The target is a DUF2147 domain-containing protein from Shimia thalassica: MKTALRSVAIAATILTAGLAQADILGTWRTEPSDGATLDVKIAACGDALCGHVVDVNGGADASLIGTQIIKGMTGSDAAGYSGGQIFAPDTGKWYRSKISRSGNNISVSGCVAGGLICRSQIWTTR

The starting binder is a nanobody, numbered sequentially like the target: QVQLVESGGGLVQAGDSLRLACAASGITFSDYSIGWFRQAPGKEREYIARISSSGGITYYADSVKGRYTISRDNAKNTAYLQMNSLKPEDTANYYCAAKLRKKYSLFFDEYDYWGQGTQVTVSS

Co-folded model of the target and the binder:
């Protein structure tokens, strides 16, 4: 009687389940700036999350495509995302950043003065 | 040398209209979006209206939406702010500013050039 094979398929599935995805992975569209938007892809990069411009819309400078605008971001939907920085193309500067998810939106911040003065945008999934 | 020169300010009564102009020189005007700002005494500068470089896209702050109209004439290198139904709380120094269209402003609006301002005073 050879009926012991029912559990073996589960073990192979378990080996791949250790790569949990952050819920903010994917492509996000920024708020409009004078009618222009950026599409930003958030992806794993080493032990952190990074974001790169993958498209521009509404007359933004096409040379922005490929620009890294998020680096060093860590966390989860439950705890929020922090420890990272965001690049502002107009100022040419990196700012401390936090990201939080709410439904199909993320709130993305840039802060100065050690995190005391912050502005944010709402990005939507693409 | 880039200049933005505002004009058309003055003293008016509540309910009146004014038209401000922003005359630009020293830039290729059609490459710039134009913003209008105002600053009342003792208050922070308020961003009130914006027009894209082509004129096809506009934005208005809630405080002025429905009363103000921004426009531009690229052939004359001039932007305009039509202000209707003026209220005493519209009293401020009004500034125009220009930003290169290709720059994406993420968090901290940074305009490349600013005018010196024109005063609007609305008496009750």
């Amino acid at each position: 009687m050879k009926t012991a094979l029912r559990s073996v398929a589960i073990a192979a599935t378990i080996l791949t389940a250790g790569l949990a995805q952050a819920d903010i992975l994917g492509t996000w569209r920024t708020e409009p700036s004078d009618g222009a938007t950026l599409d930003v892809k958030i992806a794993a990069c080493g032990d952190a999350l990074c974001g790169h411009v993958v498209d521009v819309n509404g007359g933004a400078d096409a040379s922005l495509i490929g620009t890294q605008i998020i680096k060093g971001m860590t966390g989860s939907d439950a705890a929020g995302y922090s420890g990272g920085q965001i690049f502002a193309p107009d100022t040419g500067k990196w700012y401390r950043s936090k990201i939080s998810r709410s439904g199909n939106n993320i709130s993305v911040s840039g802060c100065v003065a050690g995190g005391l003065i912050c502005r944010s945008q709402i990005w939507t999934t693409r | 040398q880039v200049q933005l020169v505002e004009s058309g300010g003055g003293l008016v009564q509540a309910g009146d209209s004014l038209r401000l102009a922003c005359a630009a020189s020293g830039i290729t005007f059609s490459d710039y979006s134009i913003g209008w700002f105002r600053q009342a005494p003792g208050k922070e500068r308020e961003y009130i209206a914006r027009i894209s470089s082509s004129g096809g896209i506009t934005y208005y702050a809630d405080s002025v939406k429905g009363r103000y109209t921004i426009s531009r004439d690229n052939a004359k290198n001039t932007a305009y702010l039509q202000m209707n139904s003026l209220k005493p709380e519209d009293t401020a120094n009004y500034y125009c500013a220009a930003k290169l269209r290709k720059k994406y402003s993420l968090f901290f609006d940074e305009y490349d050039y600013w005018g010196q301002g024109t005063q609007v005073t609305v008496s009750s």

All structures and binding effects described here are predicted by computation rather than measured in a laboratory.

The starting design meets the target through CDR3. Binder Tyr104 lies against target Ser33, Ala36, Thr37 and Leu38 and hydrogen-bonds to Thr30, Gln121 and the backbones of Glu31 and Asp90. Binder Leu106 touches target Ile86 and Ala88, while Phe107 and Phe108 rest on the target's strands around Gly110 and Arg119. Each variant is built from and compared with the template, the best design up to that point.

Should I expect S53Y, Y104P and E110H together to boost binding?

Prediction: Yes, a boost is likely, and this variant becomes the template. In CDR3, Pro104 gives up the tyrosine's hydrogen bonds and nestles against target Ala36, Leu38 and Ala60. His110 keeps the glutamate's contact with target Thr91 and adds Asp90, while Tyr53 in CDR2 only grazes target Asp34. Proline may stiffen the loop, and histidine removes a negative charge near an aspartate, but the credit cannot be divided.

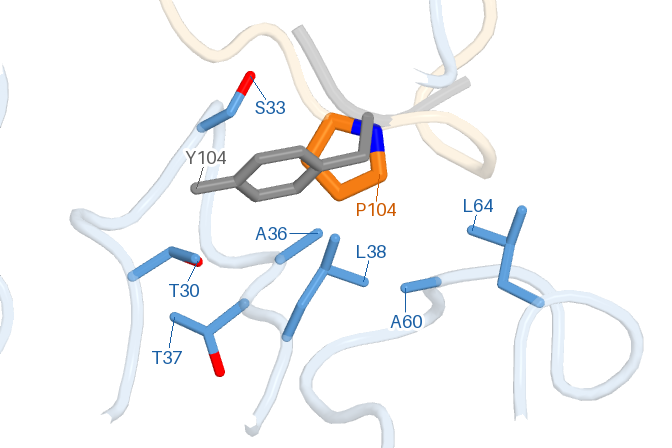
Y104P near target Thr30, Ala36, Leu38 and Ala60, with the old side chain gray, the new one orange and target residues blue. Dashes in these pictures mark polar contacts in a single prediction; the text counts only contacts that most of the models share.

Do K102R and P104Y strengthen or weaken the complex?

Prediction: They weaken it. In the template, binder Lys102 pairs backbones with target Asp61, and Pro104 fits against Ala36, Leu38 and Ala60. The variant cannot be placed reliably on the target, so its contacts are unknown. Restoring tyrosine may undo a useful loop shape, though the arginine could also contribute.

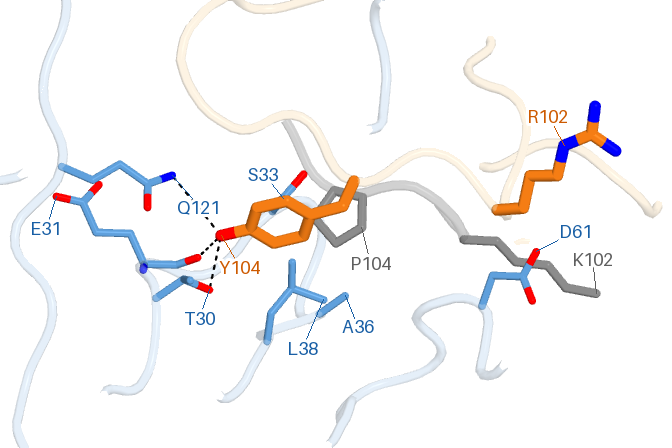
P104Y and K102R with target Thr30, Ala36, Leu38, Asp61 and Gln121.

Would P104F be a step backward?

Prediction: Yes, binding worsens sharply, and no dependable binding mode emerges. Phenylalanine lacks both proline's backbone constraint and the hydroxyl that gave the original tyrosine a way to hydrogen-bond. Hydrophobicity alone therefore seems insufficient beside target Ala36 and Leu38.

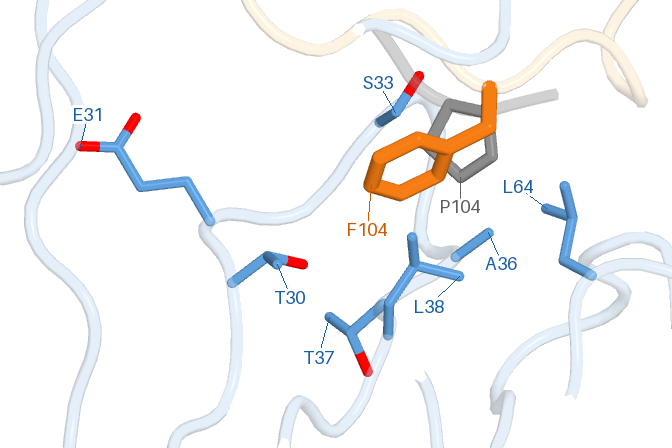
P104F beside target Thr30, Ser33, Ala36 and Leu38.

Would you keep the S33D variant or drop it?

Prediction: Drop it; binding suffers, and its position on the target is uncertain. The binder's Ser33, in CDR1, hydrogen-bonds to target Asp34 in the template. An aspartate would replace that hydroxyl with a negative charge, which Asp34 probably repels.

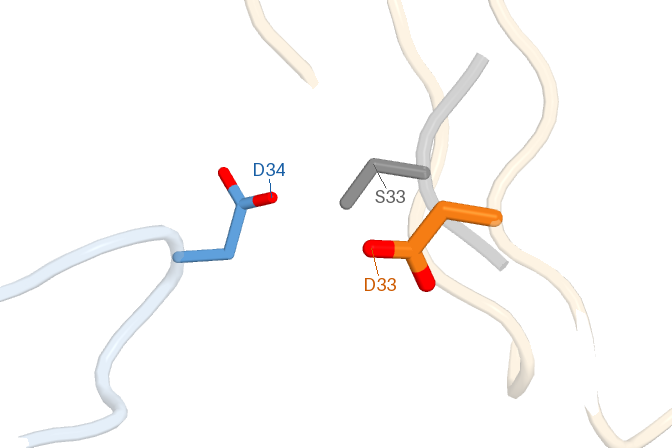
Binder mutation S33D and target Asp34.

Do L106R, F107L and F108W compromise binding relative to the template?

Prediction: Yes, severely, leaving no credible docked structure. In the template, Leu106 sits among target Thr30, Ala88, Pro89 and Gln121. Phe107 covers target Ile86, Val108, Ser109, Gly110 and Arg119, and Phe108 touches Tyr95, Gly110, Val112 and Arg119. Adding a charge, removing one ring and enlarging another could each spoil this largely hydrophobic fit.

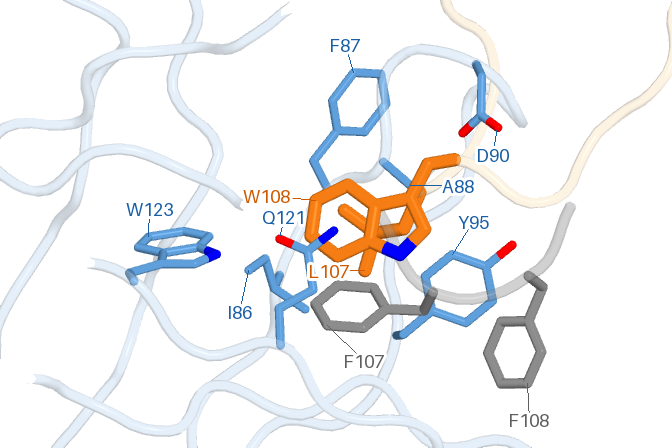
F108W and F107L, with the variant laid onto the earlier design's pose, near target Ile86, Ala88, Tyr95 and Gln121.

Does the variant with S52G and L106V enhance binding?

Prediction: No, it greatly reduces binding, and the modelled placement is unreliable. Binder Ser52 in CDR2 only brushes target Asp34, whereas Leu106 is well engaged and hydrogen-bonds through its backbone to target Gln121. Shorter, beta-branched valine may not fill the leucine's space, making it the likelier cause, though it is not tested alone.

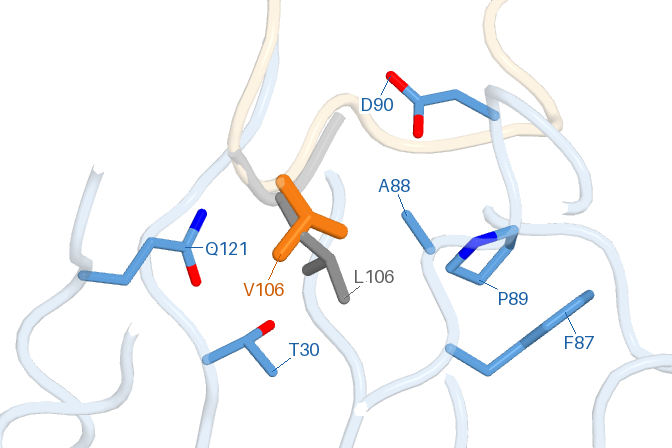
L106V among target Thr30, Ala88, Pro89 and Gln121.

Should I expect L106P to boost binding?

Prediction: No, expect a steep decline, with no clear docking arrangement. Proline cannot reach as far as leucine toward target Thr30, Ala88 and Pro89. It also has no backbone NH and restricts the chain's shape, either of which could disrupt the hydrogen bond to target Gln121.

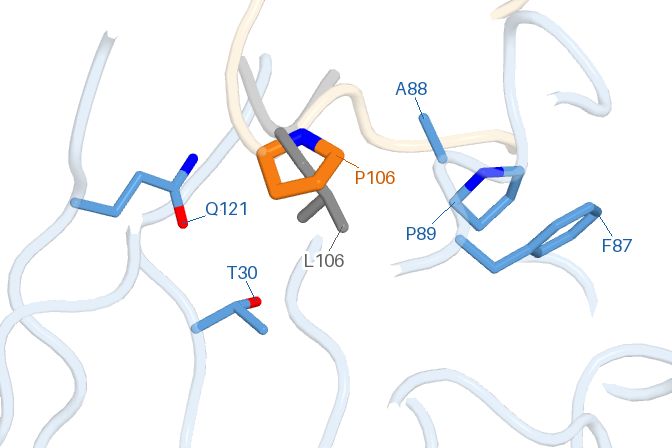
L106P with target Thr30, Ala88, Pro89 and Gln121.

Do S33I, R50Y and F108P strengthen or weaken the complex?

Prediction: They weaken it greatly, and the new contacts cannot be trusted. The mutations remove the binder's Ser33 hydroxyl and, in CDR2, its Arg50 charge, which form a hydrogen bond and a salt bridge with target Asp34. They also remove the ring lying against target Tyr95 and Val112. Any of these losses could matter.

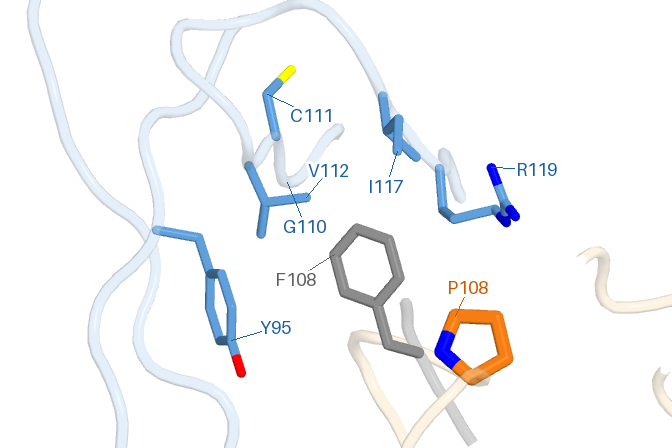
F108P near target Tyr95, Gly110, Val112 and Arg119.

Would S52G with Y53A be a step backward?

Prediction: No, a step forward, and both mutations enter the template. Gly52 skims target Asp34 as the serine did, but Ala53 gains a backbone hydrogen bond to it that tyrosine lacked. Binder Arg101 now touches Asp34 too, while binder Ser33 and Arg50 lose their bonds to it. Smaller side chains may let CDR2 settle more comfortably around this aspartate.

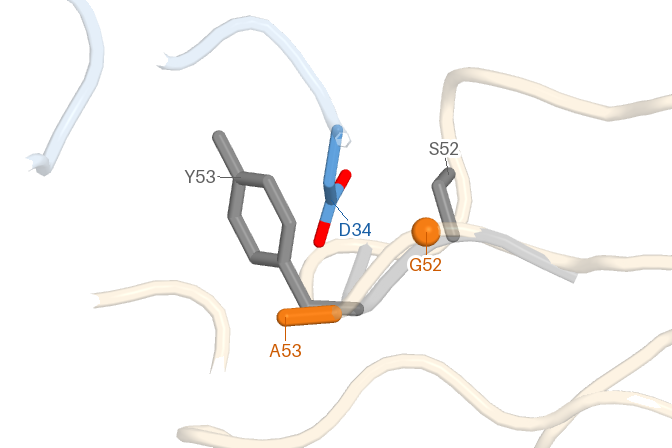
Y53A and S52G beside target Asp34.

Would you keep the S33R variant or drop it?

Prediction: Drop it; binding suffers. The binder's Ser33 now makes only a glancing contact with target Asp34. Arginine hydrogen-bonds to the target's own Ser33 but forms no salt bridge with Asp34, and binder Arg101 gains a hydrogen bond to the target's Gly58 backbone. These contacts do not explain the decline.

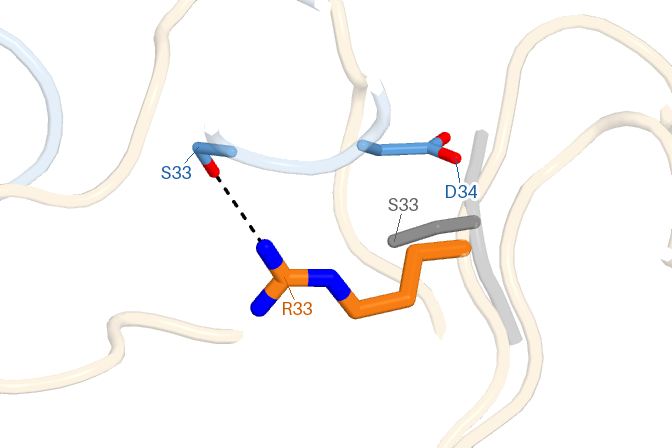
Binder mutation S33R with target Ser33 and Asp34.

Does F107Y compromise binding relative to the template?

Prediction: Yes, badly. Tyrosine keeps the phenylalanine's contacts with target Ile86, Val108, Ser109, Gly110, Arg119 and Ser120, and even adds a hydrogen bond to the Val108 backbone. The contacts show no obvious defect. Perhaps burying a hydroxyl here costs more, in lost hydration or crowding, than the bond repays.

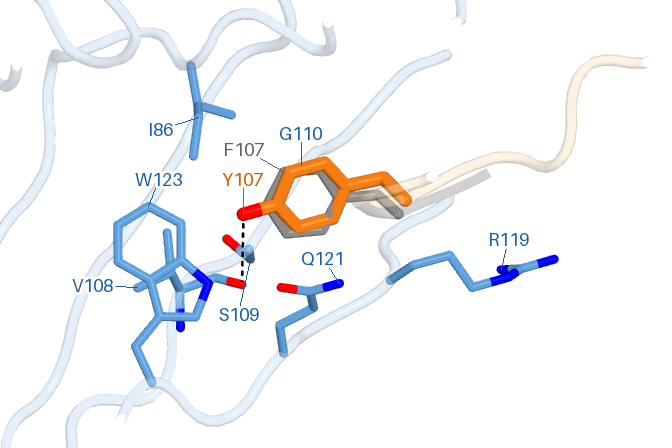
F107Y against target Ile86, Val108, Ser109, Gly110 and Arg119.

Does the F108V variant enhance binding?

Prediction: No, it reduces binding. Phenylalanine spans target Tyr95, Gly110, Cys111, Val112 and Arg119, whereas valine reaches only Tyr95. Valine is hydrophobic but apparently too small to cover this stretch of strands.

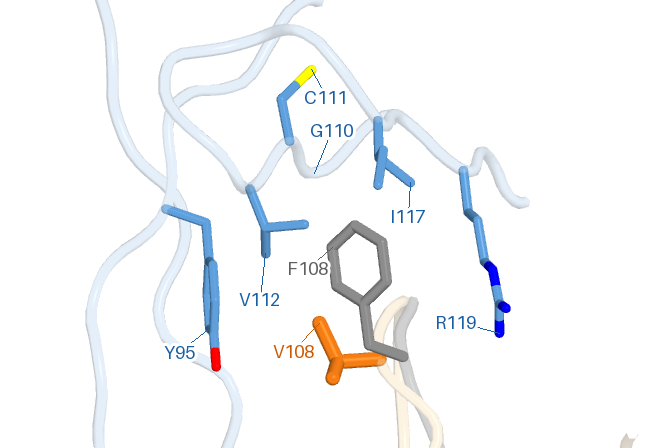
F108V with target Tyr95, Gly110, Cys111, Val112 and Arg119.

Should I expect K103I to boost binding?

Prediction: Yes, a boost is likely, and Ile103 joins the template. Lysine touches target Pro89 and Asp90 without forming a salt bridge. Isoleucine keeps both contacts and adds Asp61 and Leu64, suggesting that nonpolar bulk suits the space between Leu64 and Pro89. Nearby, binder Lys102 gains contact with target Ala60 and a salt bridge to Asp61, and Arg101 hydrogen-bonds to the target's Gly58 backbone.

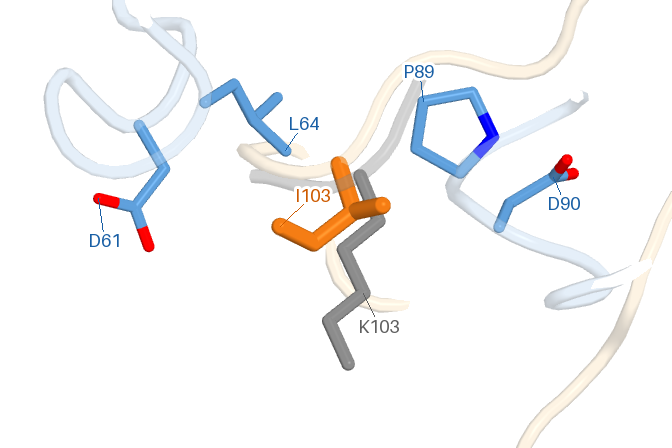
K103I among target Asp61, Leu64, Pro89 and Asp90.

Does K102R strengthen or weaken the complex?

Prediction: Neither to any clear extent, so the template keeps lysine. Arginine preserves the salt bridge and backbone pairing with target Asp61, losing only the contact with Ala60. Either positive side chain seems to serve, which points to P104Y as the likelier problem in the earlier pair.

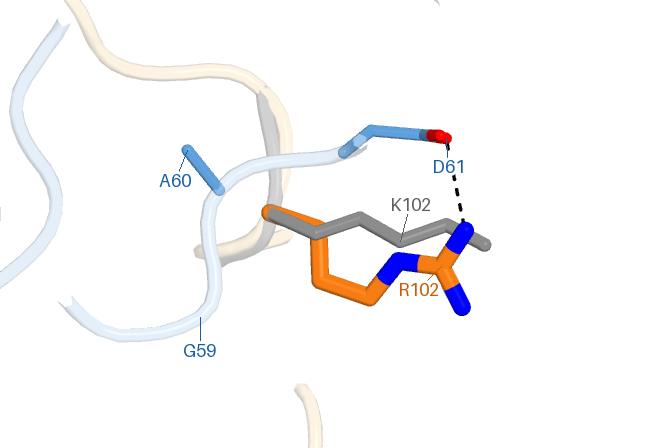
K102R beside target Gly59, Ala60 and Asp61.

Would P104Q, L106Y and F108E be a step backward?

Prediction: Yes, binding worsens dramatically, and no convincing complex results. Glutamine releases the proline constraint beside target Ala36 and Leu38, tyrosine brings a bulky ring to the leucine's site by Ala88, and glutamate puts charge where a ring covered Tyr95 and Val112. Each could hurt, and their shares are unknown.

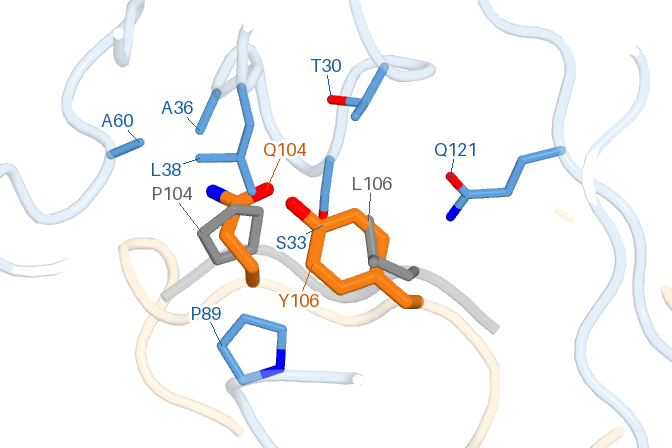
L106Y and P104Q near target Thr30, Ala36, Leu38, Pro89 and Gln121.

Would you keep the A53Y variant or drop it?

Prediction: Drop it; binding suffers heavily. Tyrosine trades alanine's backbone hydrogen bond to target Asp34 for a faint contact. Binder Ser33 regains its bond to Asp34, but Arg101 loses a salt bridge and a hydrogen bond to that residue, and Lys102 leaves target Ala60. With Gly52 unchanged, this isolates the advantage of alanine, which probably leaves room for Asp34 to meet Arg101.

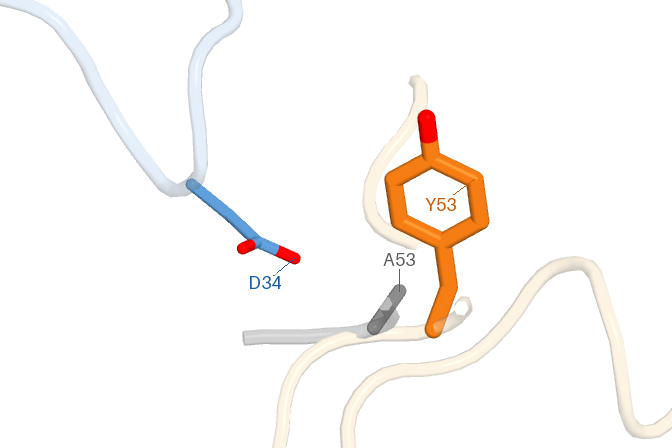
A53Y next to target Asp34.

Do R101Y and K102D compromise binding relative to the template?

Prediction: Yes, severely. Arg101 forms a salt bridge with target Asp34 and hydrogen-bonds to the Asp34 and Gly58 backbones, whereas tyrosine merely touches Gly59. Asp102 keeps the backbone pairing with target Asp61 but turns a salt bridge into a meeting of like charges. Binder Ala53 also loses its bond to target Asp34, and Lys99 its salt bridge to Asp90. Lost charge complementarity is a plausible cause, though the two mutations are not separated.

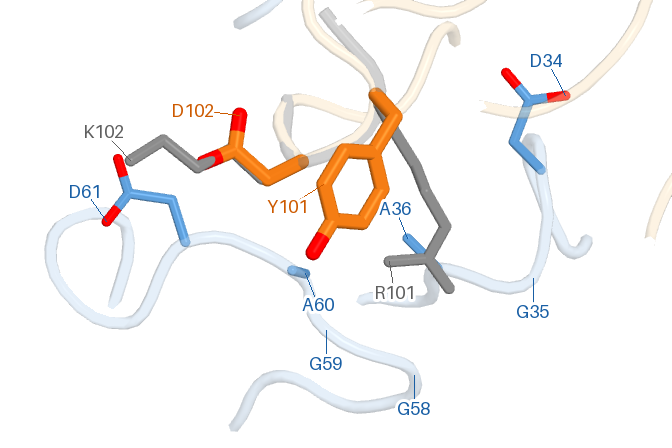
K102D and R101Y with target Asp34, Gly58, Gly59, Ala60 and Asp61.

The best design overall carries S52G, S53A, K103I, Y104P and E110H. It is predicted to bind far better than the start, with a confidently modelled interface: QVQLVESGGGLVQAGDSLRLACAASGITFSDYSIGWFRQAPGKEREYIARIGASGGITYYADSVKGRYTISRDNAKNTAYLQMNSLKPEDTANYYCAAKLRKIPSLFFDHYDYWGQGTQVTVSS

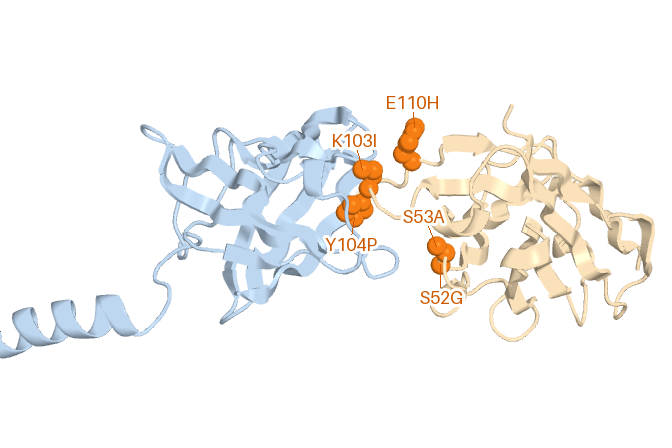
The final complex, with the target pale blue, the binder pale orange and the side chains that differ from the start as orange spheres.

For this target, the predictions favor a hydrophobic run in CDR3: isoleucine at binder position 103 between target Leu64 and Pro89, proline at 104 against Ala36 and Leu38, leucine at 106 by Ala88, and phenylalanines at 107 and 108 across the strands around Gly110. Size and shape appear to matter as much as hydrophobicity.

Around that core, the modelled interface answers the target's aspartates with positive charge: binder Arg101 for Asp34, lysine or arginine at 102 for Asp61, and Lys99 for Asp90. Binder Ser105 and His110 also meet Asp90, while binder Asp109 remains an untested like charge close to it. In CDR2, the predictions favor a small residue at 53, alongside Gly52, with its backbone bonding to target Asp34.

They argue against aromatic rings in place of binder Pro104 or Ala53, proline at 106, a hydroxyl on the ring at 107, a small side chain at 108, aspartate or arginine at binder position 33, and, probably, negative charge facing target Asp61.